# Shaping a nanobody against a DUF4340 protein

An arginine on a target loop stands out at this site, meeting both an aspartate and an aromatic ring of the starting nanobody (VHH). The target is a DUF4340 domain-containing protein from Anaerolineae. All structures and binding effects described here are computed predictions, not measurements.

Target sequence: MNELIEVTYTSDAGSILPELQWHEEIIVNEDAVTFLRNGKTPDTKVNAGTWNVQTDEKTLQALFSALKNVDCANIKRIEPTDPPDGGGTETYILRFADETTCSLYFDPGTSYENGDFVVKPVQNFMQALAFPPEALNRYID

Starting nanobody: QVQLQESGGGLVQPGGSLRLSCAASGSDVGNYDVGWYRQPPGKQREWVATIFKFGGTVYADSVKGRFAISRDNAKNTVYLQMNDLKPEDTAVYYCNAKGAGQSSWGQGTQVTVSS

Structure prediction before any mutation:
């Protein structure tokens, strides 16, 4: 049985000062939501950590319901003809029980035909999360 | 593609207040980090404040304690409340939305602080 078992969102800073560069992940399985943030240098100003994020069962179930039947073979990367300068990257990853994945990687200007079948449910889910107060600020002090 | 439109600028006396609005269309503003920037006359654009998509706010030292950034997802709008305004706050104020490999700017709104 090839069931969806994990959804991962990642986001990385674009070209900014090294002590301000960040990496963020939201990792979702049927039981839990984890948020992590890392900096890139020993003197980072990034508020790094790993946090459990509270969410209700209905919101979690809605995400997995929306994604369980996504046809990954029908999602096609579209390269930009005139990519914008700067900007960060984002990744959306669906992982299945047989360890296969459906991955959408967004560098600046990239889009995916039929990508909204993955992107919109994940974005709606993330907007519903209640992050711990200690995780809210991307930067220390 | 998110489009941004600033409003709420104007002429105000020193010590006064203004509230700027950054109205978003084409996408949900909650999917973006949104920042306010300003360009004083004859100077380069400088960062003012940011509200992060997962929450949290950060301010430039020159405006801490006087300015407050906020977001109303129902109105798809980010606000900059500017209190205790000073002549050096005179500038064109721009909002910017960053996310999903995109960066979008509004057209700007003029703030003038003068007696």
């Amino acid at each position: 049985m090839n069931e969806l078992i994990e959804v991962t969102y990642t986001s990385d800073a674009g070209s900014i000062l090294p002590e301000l560069q960040w990496h963020e992940e939201i990792i979702v399985n049927e039981d839990a939501v984890t948020f992590l943030r890392n900096g890139k240098t020993p003197d980072t100003k990034v508020n790094a950590g790993t946090w459990n994020v509270q969410t209700d069962e209905k919101t979690l179930q809605a995400l997995f319901s929306a994604l369980k039947n996504v046809d990954c073979a029908n999602i096609k990367r579209i390269e930009p003809t005139d990519p914008p300068d700067g900007g960060g990257t984002e990744t959306y990853i669906l992982r299945f029980a047989d360890e296969t994945t459906c991955s959408l990687y967004f560098d600046p200007g990239t889009s995916y035909e039929n990508g909204d079948f993955v992107v919109k449910p994940v974005q709606n889910f993330m907007q519903a999360l209640a992050f711990p107060p200690e995780a809210l600020n991307r930067y220390i002090d | 593609q998110v489009q941004l439109q600033e409003s709420g600028g104007g002429l105000v006396q020193p010590g006064g207040s203004l509230r700027l609005s950054c109205a978003a269309s084409g996408s949900d503003v909650g999917n973006y980090d949104v920042g306010w920037y300003r360009q004083p006359p004859g100077k380069q654009r400088e960062w003012v404040a940011t509200i992060f998509k997962f929450g949290g706010t950060v301010y430039a030292d020159s405006v801490k304690g006087r300015f407050a950034i906020s977001r109303d997802n129902a109105k798809n709008t980010v606000y900059l409340q500017m209190n205790d305004l000073k002549p050096e706050d005179t500038a064109v104020y721009y909002c910017n939305a960053k996310g999903a490999g995109q960066s979008s700017w509004g057209q700007g709104t003029q703030v003038t602080v003068s007696s």

Numbering runs sequentially along each chain, without an antibody scheme. Each mutant is made from, and compared with, the best design so far. All substitutions are in the binder.

## 1. G30D/F54G/G55P

Binder F54 sits against the hydrophobic target residues I26, F35, M126 and F131, while G30 and G55 graze target Q127 and L136, respectively. What does G30D/F54G/G55P do?

Result: The mutant ranks far worse and yields no reliable model of the complex. Losing the ring is a plausible cause, but replacing either glycine could also strain its loop.

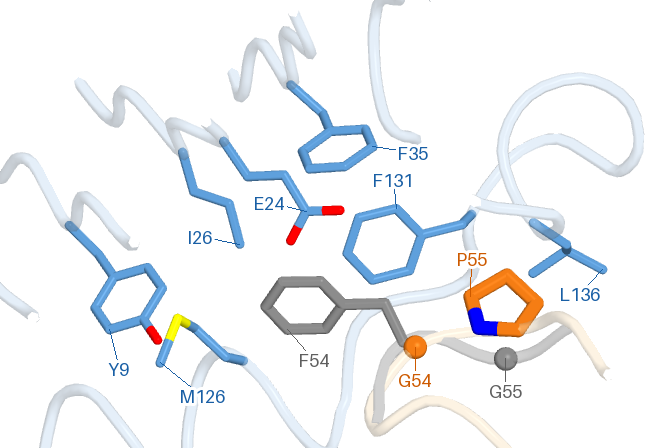
F54G and G55P overlaid on the earlier pose, with old side chains gray, new ones orange and target residues, including I26, F35, F131 and L136, blue. Throughout, dashed lines are the polar contacts of just the one model drawn; the text follows the consensus of the predictions, so the two can differ.

## 2. D33N/F52E/T57I

Binder D33 forms a salt bridge with target R138, F52 rests on target R138 and Y139, and T57 has a backbone hydrogen bond to target N137. How does D33N/F52E/T57I fare?

Result: Predicted affinity decreases sharply, and the binder cannot be placed with confidence. Both the original charge pair and the ring beside the arginine are removed, though no single substitution can be blamed.

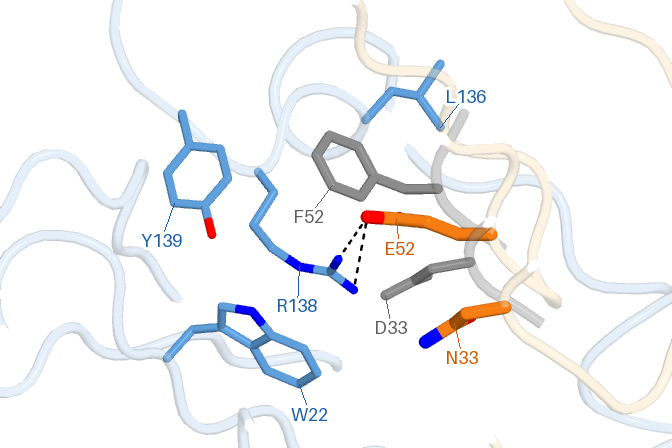
F52E and D33N near target W22, R138 and Y139.

## 3. N31Q

In CDR1, N31 lies against target Q123 and hydrogen-bonds to it and to Q127 on the same helix. What happens when N31Q lengthens the side chain by one carbon?

Result: The substitution is predicted to diminish binding greatly, leaving no dependable pose. Glutamine keeps the amide, so the fit to this helix probably depends on asparagine's shorter reach.

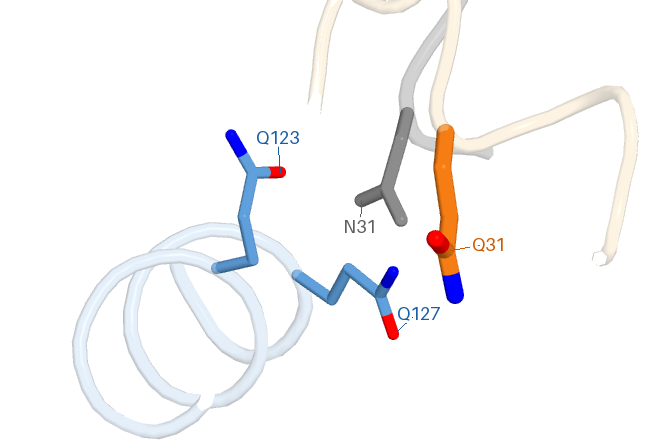
N31Q beside target Q123 and Q127.

## 4. F54T

The CDR2 ring of F54 occupies the pocket formed by target I26, F35, M126 and F131. What is the effect of F54T, which puts a small, polar side chain there?

Result: The modelled interaction gets much weaker, and no convincing complex emerges. Threonine is probably too short to cover the hydrophobic surface that the ring reaches.

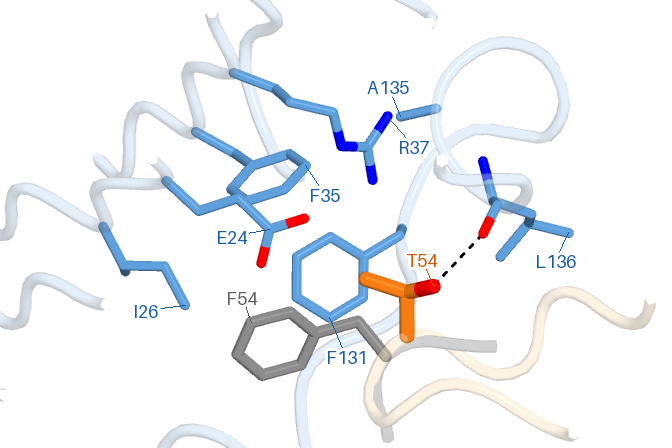
F54T among target I26, F35, F131 and L136.

## 5. D33T/K53R/G56T

Binder D33 pairs with target R138. K53 hydrogen-bonds to target Y9 and forms a salt bridge with target E90, while G56 brushes target L136 and N137. How does D33T/K53R/G56T compare?

Result: It ranks far worse, with its placement uncertain. The missing acid, the bulkier arginine or a branched side chain in place of glycine could each contribute.

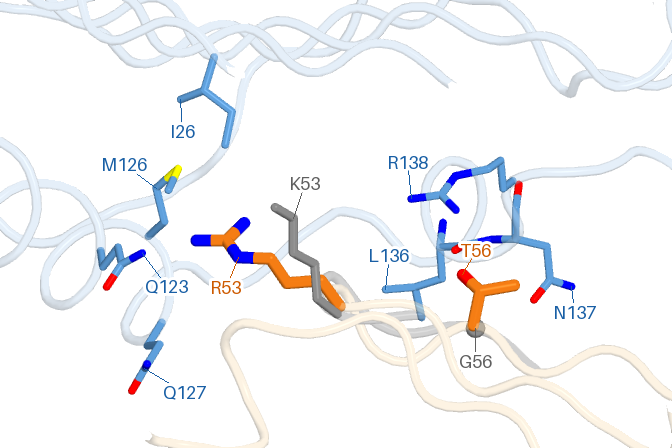
K53R and G56T overlaid on the earlier pose, with target M126, L136, N137 and R138.

## 6. D28E/F52P/F54Y

Binder D28 just reaches target Q127, F52 leans on target R138 and Y139, and F54 sits in the hydrophobic pocket. What follows from D28E/F52P/F54Y?

Result: The combination is expected to reduce affinity severely and gives no trustworthy pose. Proline removes a ring and constrains the CDR2 backbone, making it a suspect, but the effects are not separated here.

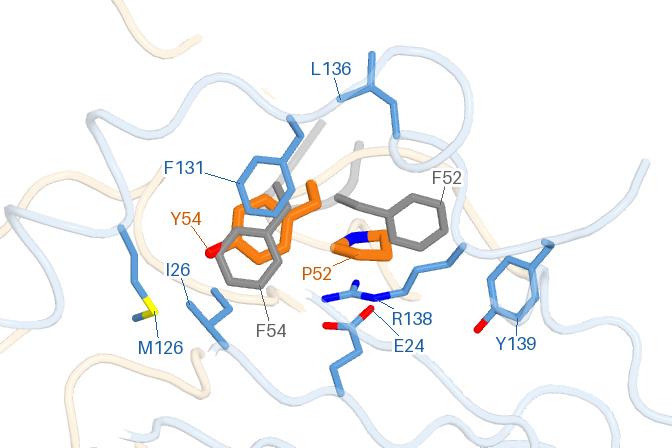
F54Y and F52P with target E24, F131, R138 and Y139.

## 7. F54W

Binder F54 contacts target I26, F35, M126 and F131. What does the larger ring of F54W do?

Result: Predicted affinity is essentially unchanged, and phenylalanine stays. Tryptophan keeps those contacts, reaches target Y9 and hydrogen-bonds to target E24. The pocket appears to accept a larger aromatic, but the contacts do not explain why the additions bring no gain.

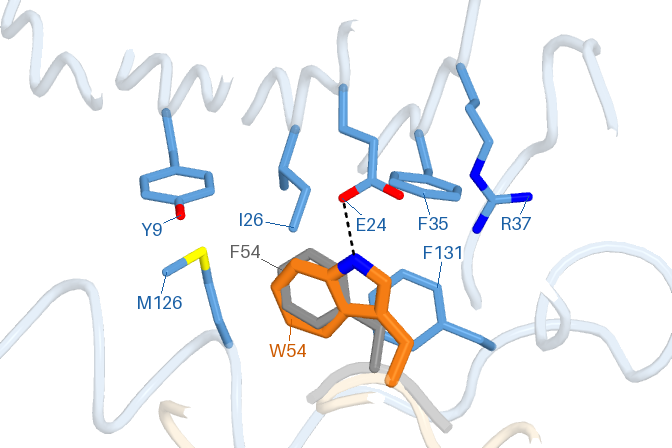
F54W surrounded by target Y9, E24, I26, F35, M126 and F131.

## 8. G56E

G56 in CDR2 makes only glancing contact with target L136 and N137. How does the binder respond to G56E?

Result: Predicted affinity decreases steeply, with no well-defined complex. There may be little room for a side chain beside this target loop, or CDR2 may need a backbone shape that favors glycine.

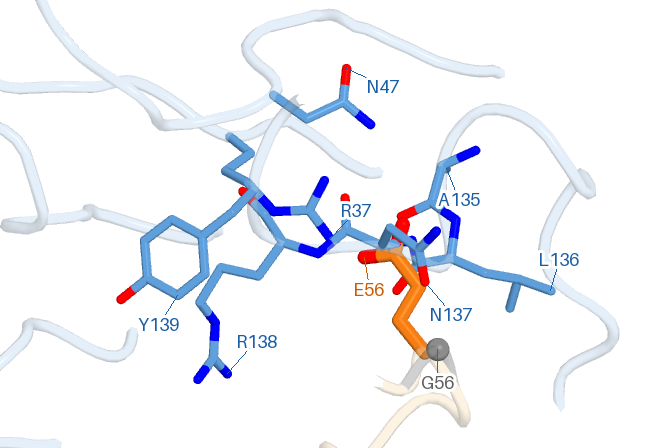
G56E overlaid on the earlier pose, near target R37, L136, N137 and R138.

## 9. G56T/T57S/G101V

Binder G56 skims target L136 and N137, and T57 has a backbone hydrogen bond to the latter. In CDR3, G101 lightly touches target G88, P108 and G109. What comes of G56T/T57S/G101V?

Result: The mutant ranks far worse and has no reliable pose, so the starting nanobody remains the best design so far. Given G56E, losing G56 is a reasonable explanation, although the other substitutions cannot be judged separately.

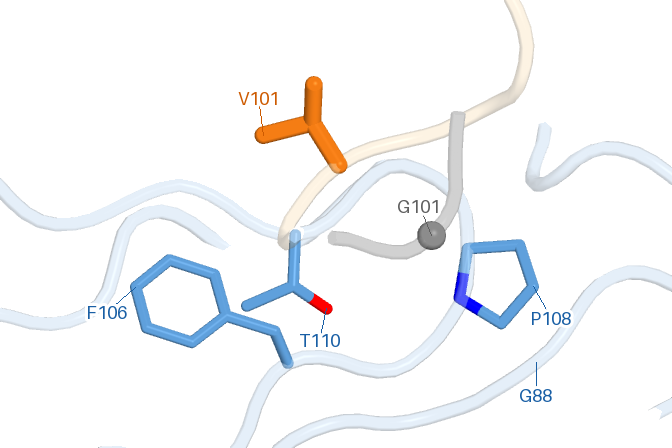
G101V near target G88, F106, P108 and T110.

## 10. V58F

V58, at the end of CDR2, has no consistent contact with the target. What changes with V58F?

Result: The modelled interaction gets stronger, and V58F is carried forward. The ring settles against target Y139 and D141, probably spanning a gap that valine cannot. Binder K64 also gains a salt bridge with target D141, while binder K53 comes close to the similarly charged target R138.

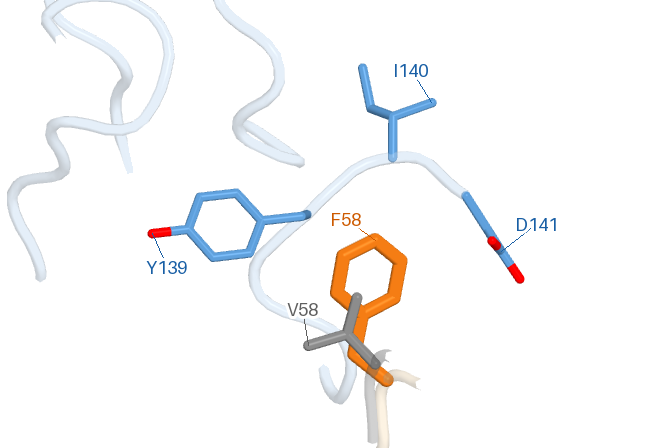
V58F beside target Y139, I140 and D141.

## 11. A100V

In the best design so far, A100 of CDR3 rests against target E90. What does the branched side chain of A100V do?

Result: The mutant ranks about the same, so alanine is kept. Valine touches target G88, T89, E90, F106 and D107, and binder K53 is no longer close to target R138. These contacts alone do not account for the unchanged rank.

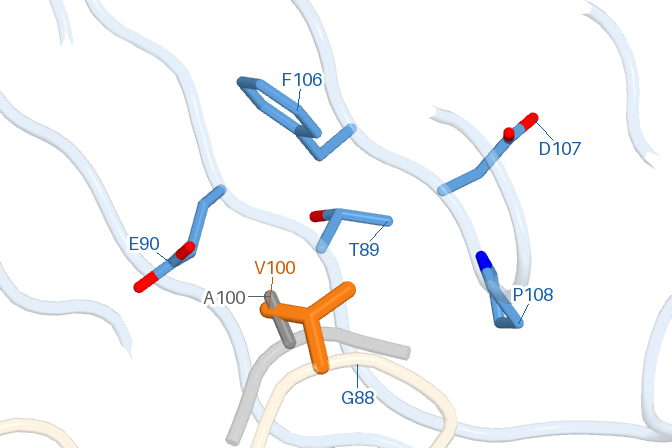
A100V with target G88, T89, E90, F106 and D107.

## 12. D28S/K98F/G101V

Binder D28 grazes target N124 and Q127, K98 has no lasting target contact, and G101 now shares a hydrogen bond with target G88, backbone to backbone. How does D28S/K98F/G101V fare?

Result: The set is predicted to boost binding, and all three substitutions are carried forward. S28 hydrogen-bonds to target Q127, F98 lies on target I16 and W22, and V101 nestles against target T89, E90, F106 and D107. New hydrophobic contact and a short polar partner for the helix may both help, but the credit cannot be divided.

Elsewhere, backbone hydrogen bonds now join binder G56 to target L136 and binder A100 to target G88, and binder F58 reaches target N137. Binder F54 loses contact with target Y9 and M126, and binder K53 no longer sits near target R138.

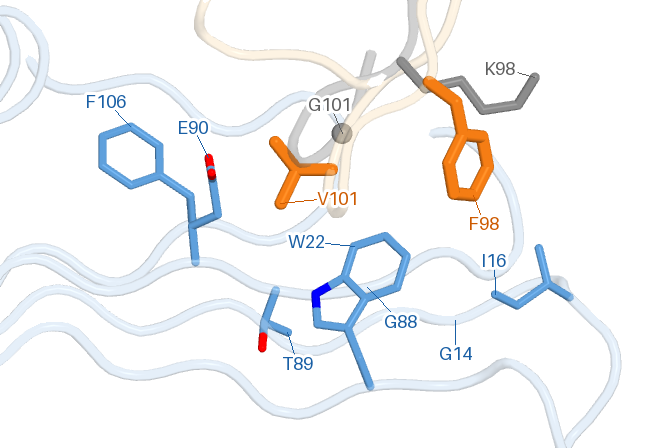
G101V and K98F with target I16, W22, T89, E90 and F106.

## 13. T57Q

Binder T57 meets target N137 through a backbone hydrogen bond. What is the effect of T57Q?

Result: Predicted affinity holds about level, and threonine stays. Glutamine preserves the bond, which seems to depend little on this change of side chain. Binder F58 loses its contact with target Y139 at no clear net cost.

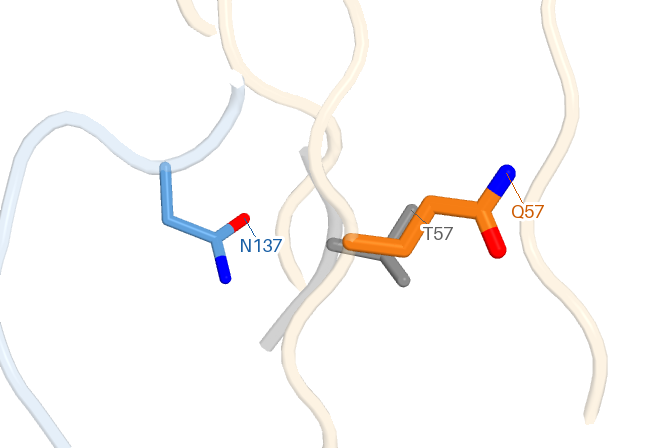
T57Q next to target N137.

## 14. F54Y/G55W/F58Y

Binder F54 now contacts target I26, F35 and F131, G55 brushes target L136, and F58 lies along target N137, Y139 and D141. What does F54Y/G55W/F58Y do?

Result: The modelled interaction gets far weaker, and the binder's position is unresolved. Tryptophan in place of glycine may crowd the target loop or distort CDR2, though this mutant alone cannot clear either new hydroxyl.

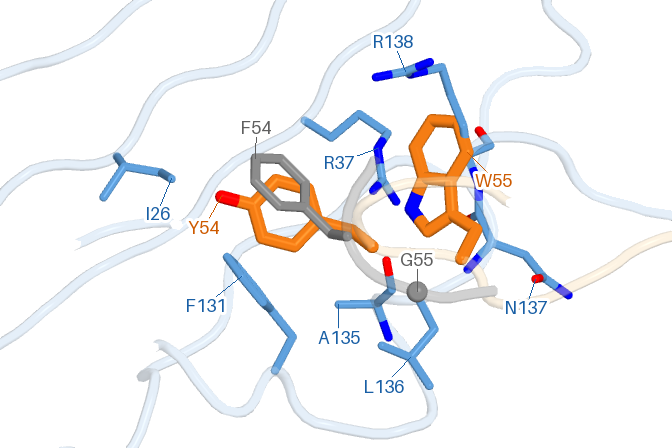
F54Y and G55W overlaid on the earlier pose, with target R37, F131, A135 and L136.

## 15. F54Y

Binder F54 rests on target I26, F35 and F131. What happens with F54Y alone?

Result: The substitution is expected to enhance affinity and is carried forward. Tyrosine hydrogen-bonds to target E24 and fits against target E24, F35, F131 and L136, giving up target I26. It probably suits a hydrophobic pocket with an acid at its edge. Tryptophan also bonds to that acid, without a gain, so ring shape or the intervening substitutions may matter too.

The loss in mutant 14 now points to G55W, F58Y or both.

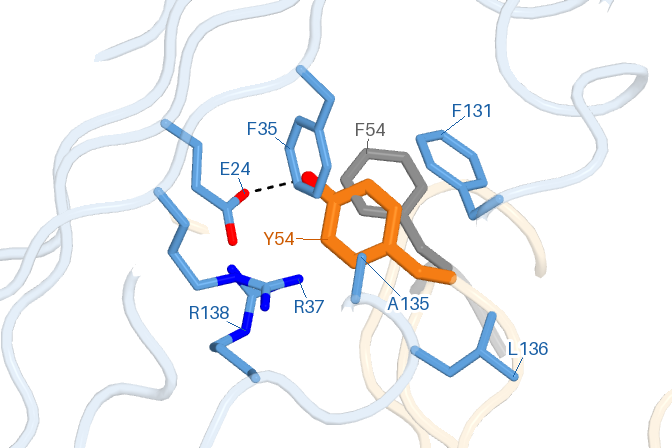
F54Y among target E24, F35, F131 and L136.

## 16. A100G

The backbone of binder A100 hydrogen-bonds to that of target G88. What happens when A100G removes the methyl group?

Result: Predicted affinity decreases greatly, and alanine is retained. Glycine keeps the bond and adds another to the backbone of target G14, while binder V101 trades target F106 for G88 and P108. The contacts do not readily explain so large a loss. Since valine is tolerated here in an earlier design, glycine may leave CDR3 too flexible.

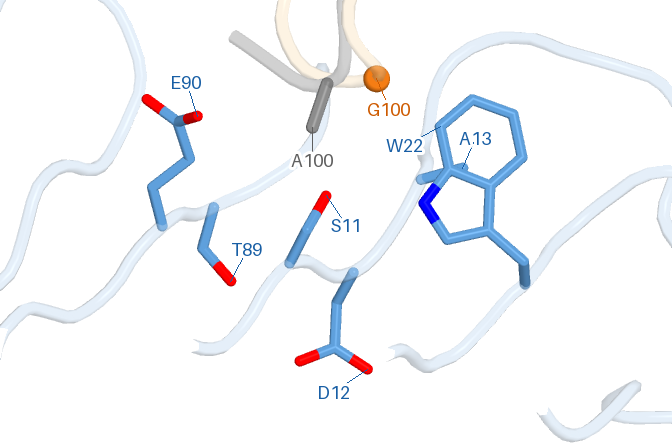
A100G near target S11, D12, W22, T89 and E90.

## The final design

Mutant 15 is the best overall. It carries D28S/F54Y/V58F/K98F/G101V, ranks far better than the start and has a confidently predicted interface.

Final sequence: QVQLQESGGGLVQPGGSLRLSCAASGSSVGNYDVGWYRQPPGKQREWVATIFKYGGTFYADSVKGRFAISRDNAKNTVYLQMNDLKPEDTAVYYCNAFGAVQSSWGQGTQVTVSS

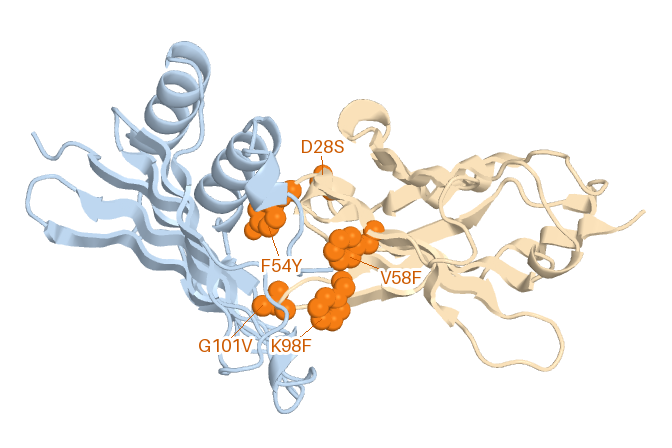
The whole final complex, with the target pale blue, the binder pale orange and side chains that differ from the start as orange spheres.

## What this target wants

The predictions favor an aromatic CDR2. Binder position 54 prefers a ring against target F35 and F131, with tyrosine also reaching target E24. Binder F58 covers the target loop from N137 to D141. Binder F52 and the acidic D33 meet target R138, and K53 bonds to target Y9, although these three are tested only in combinations.

In CDR1, the models favor short polar side chains, S28 and N31, facing the target helix that bears Q123 and Q127. In CDR3, they favor hydrophobic ones: F98 on target I16 and W22, and V101 near target F106. Support for S28, F98 and V101 applies to the three as a group.

The predictions argue against lengthening binder N31, replacing the ring at 54 with a small side chain, adding a side chain at G56 or putting glycine at 100. Keeping G55 also looks prudent, on less direct evidence. Extra contacts alone do not ensure higher predicted affinity.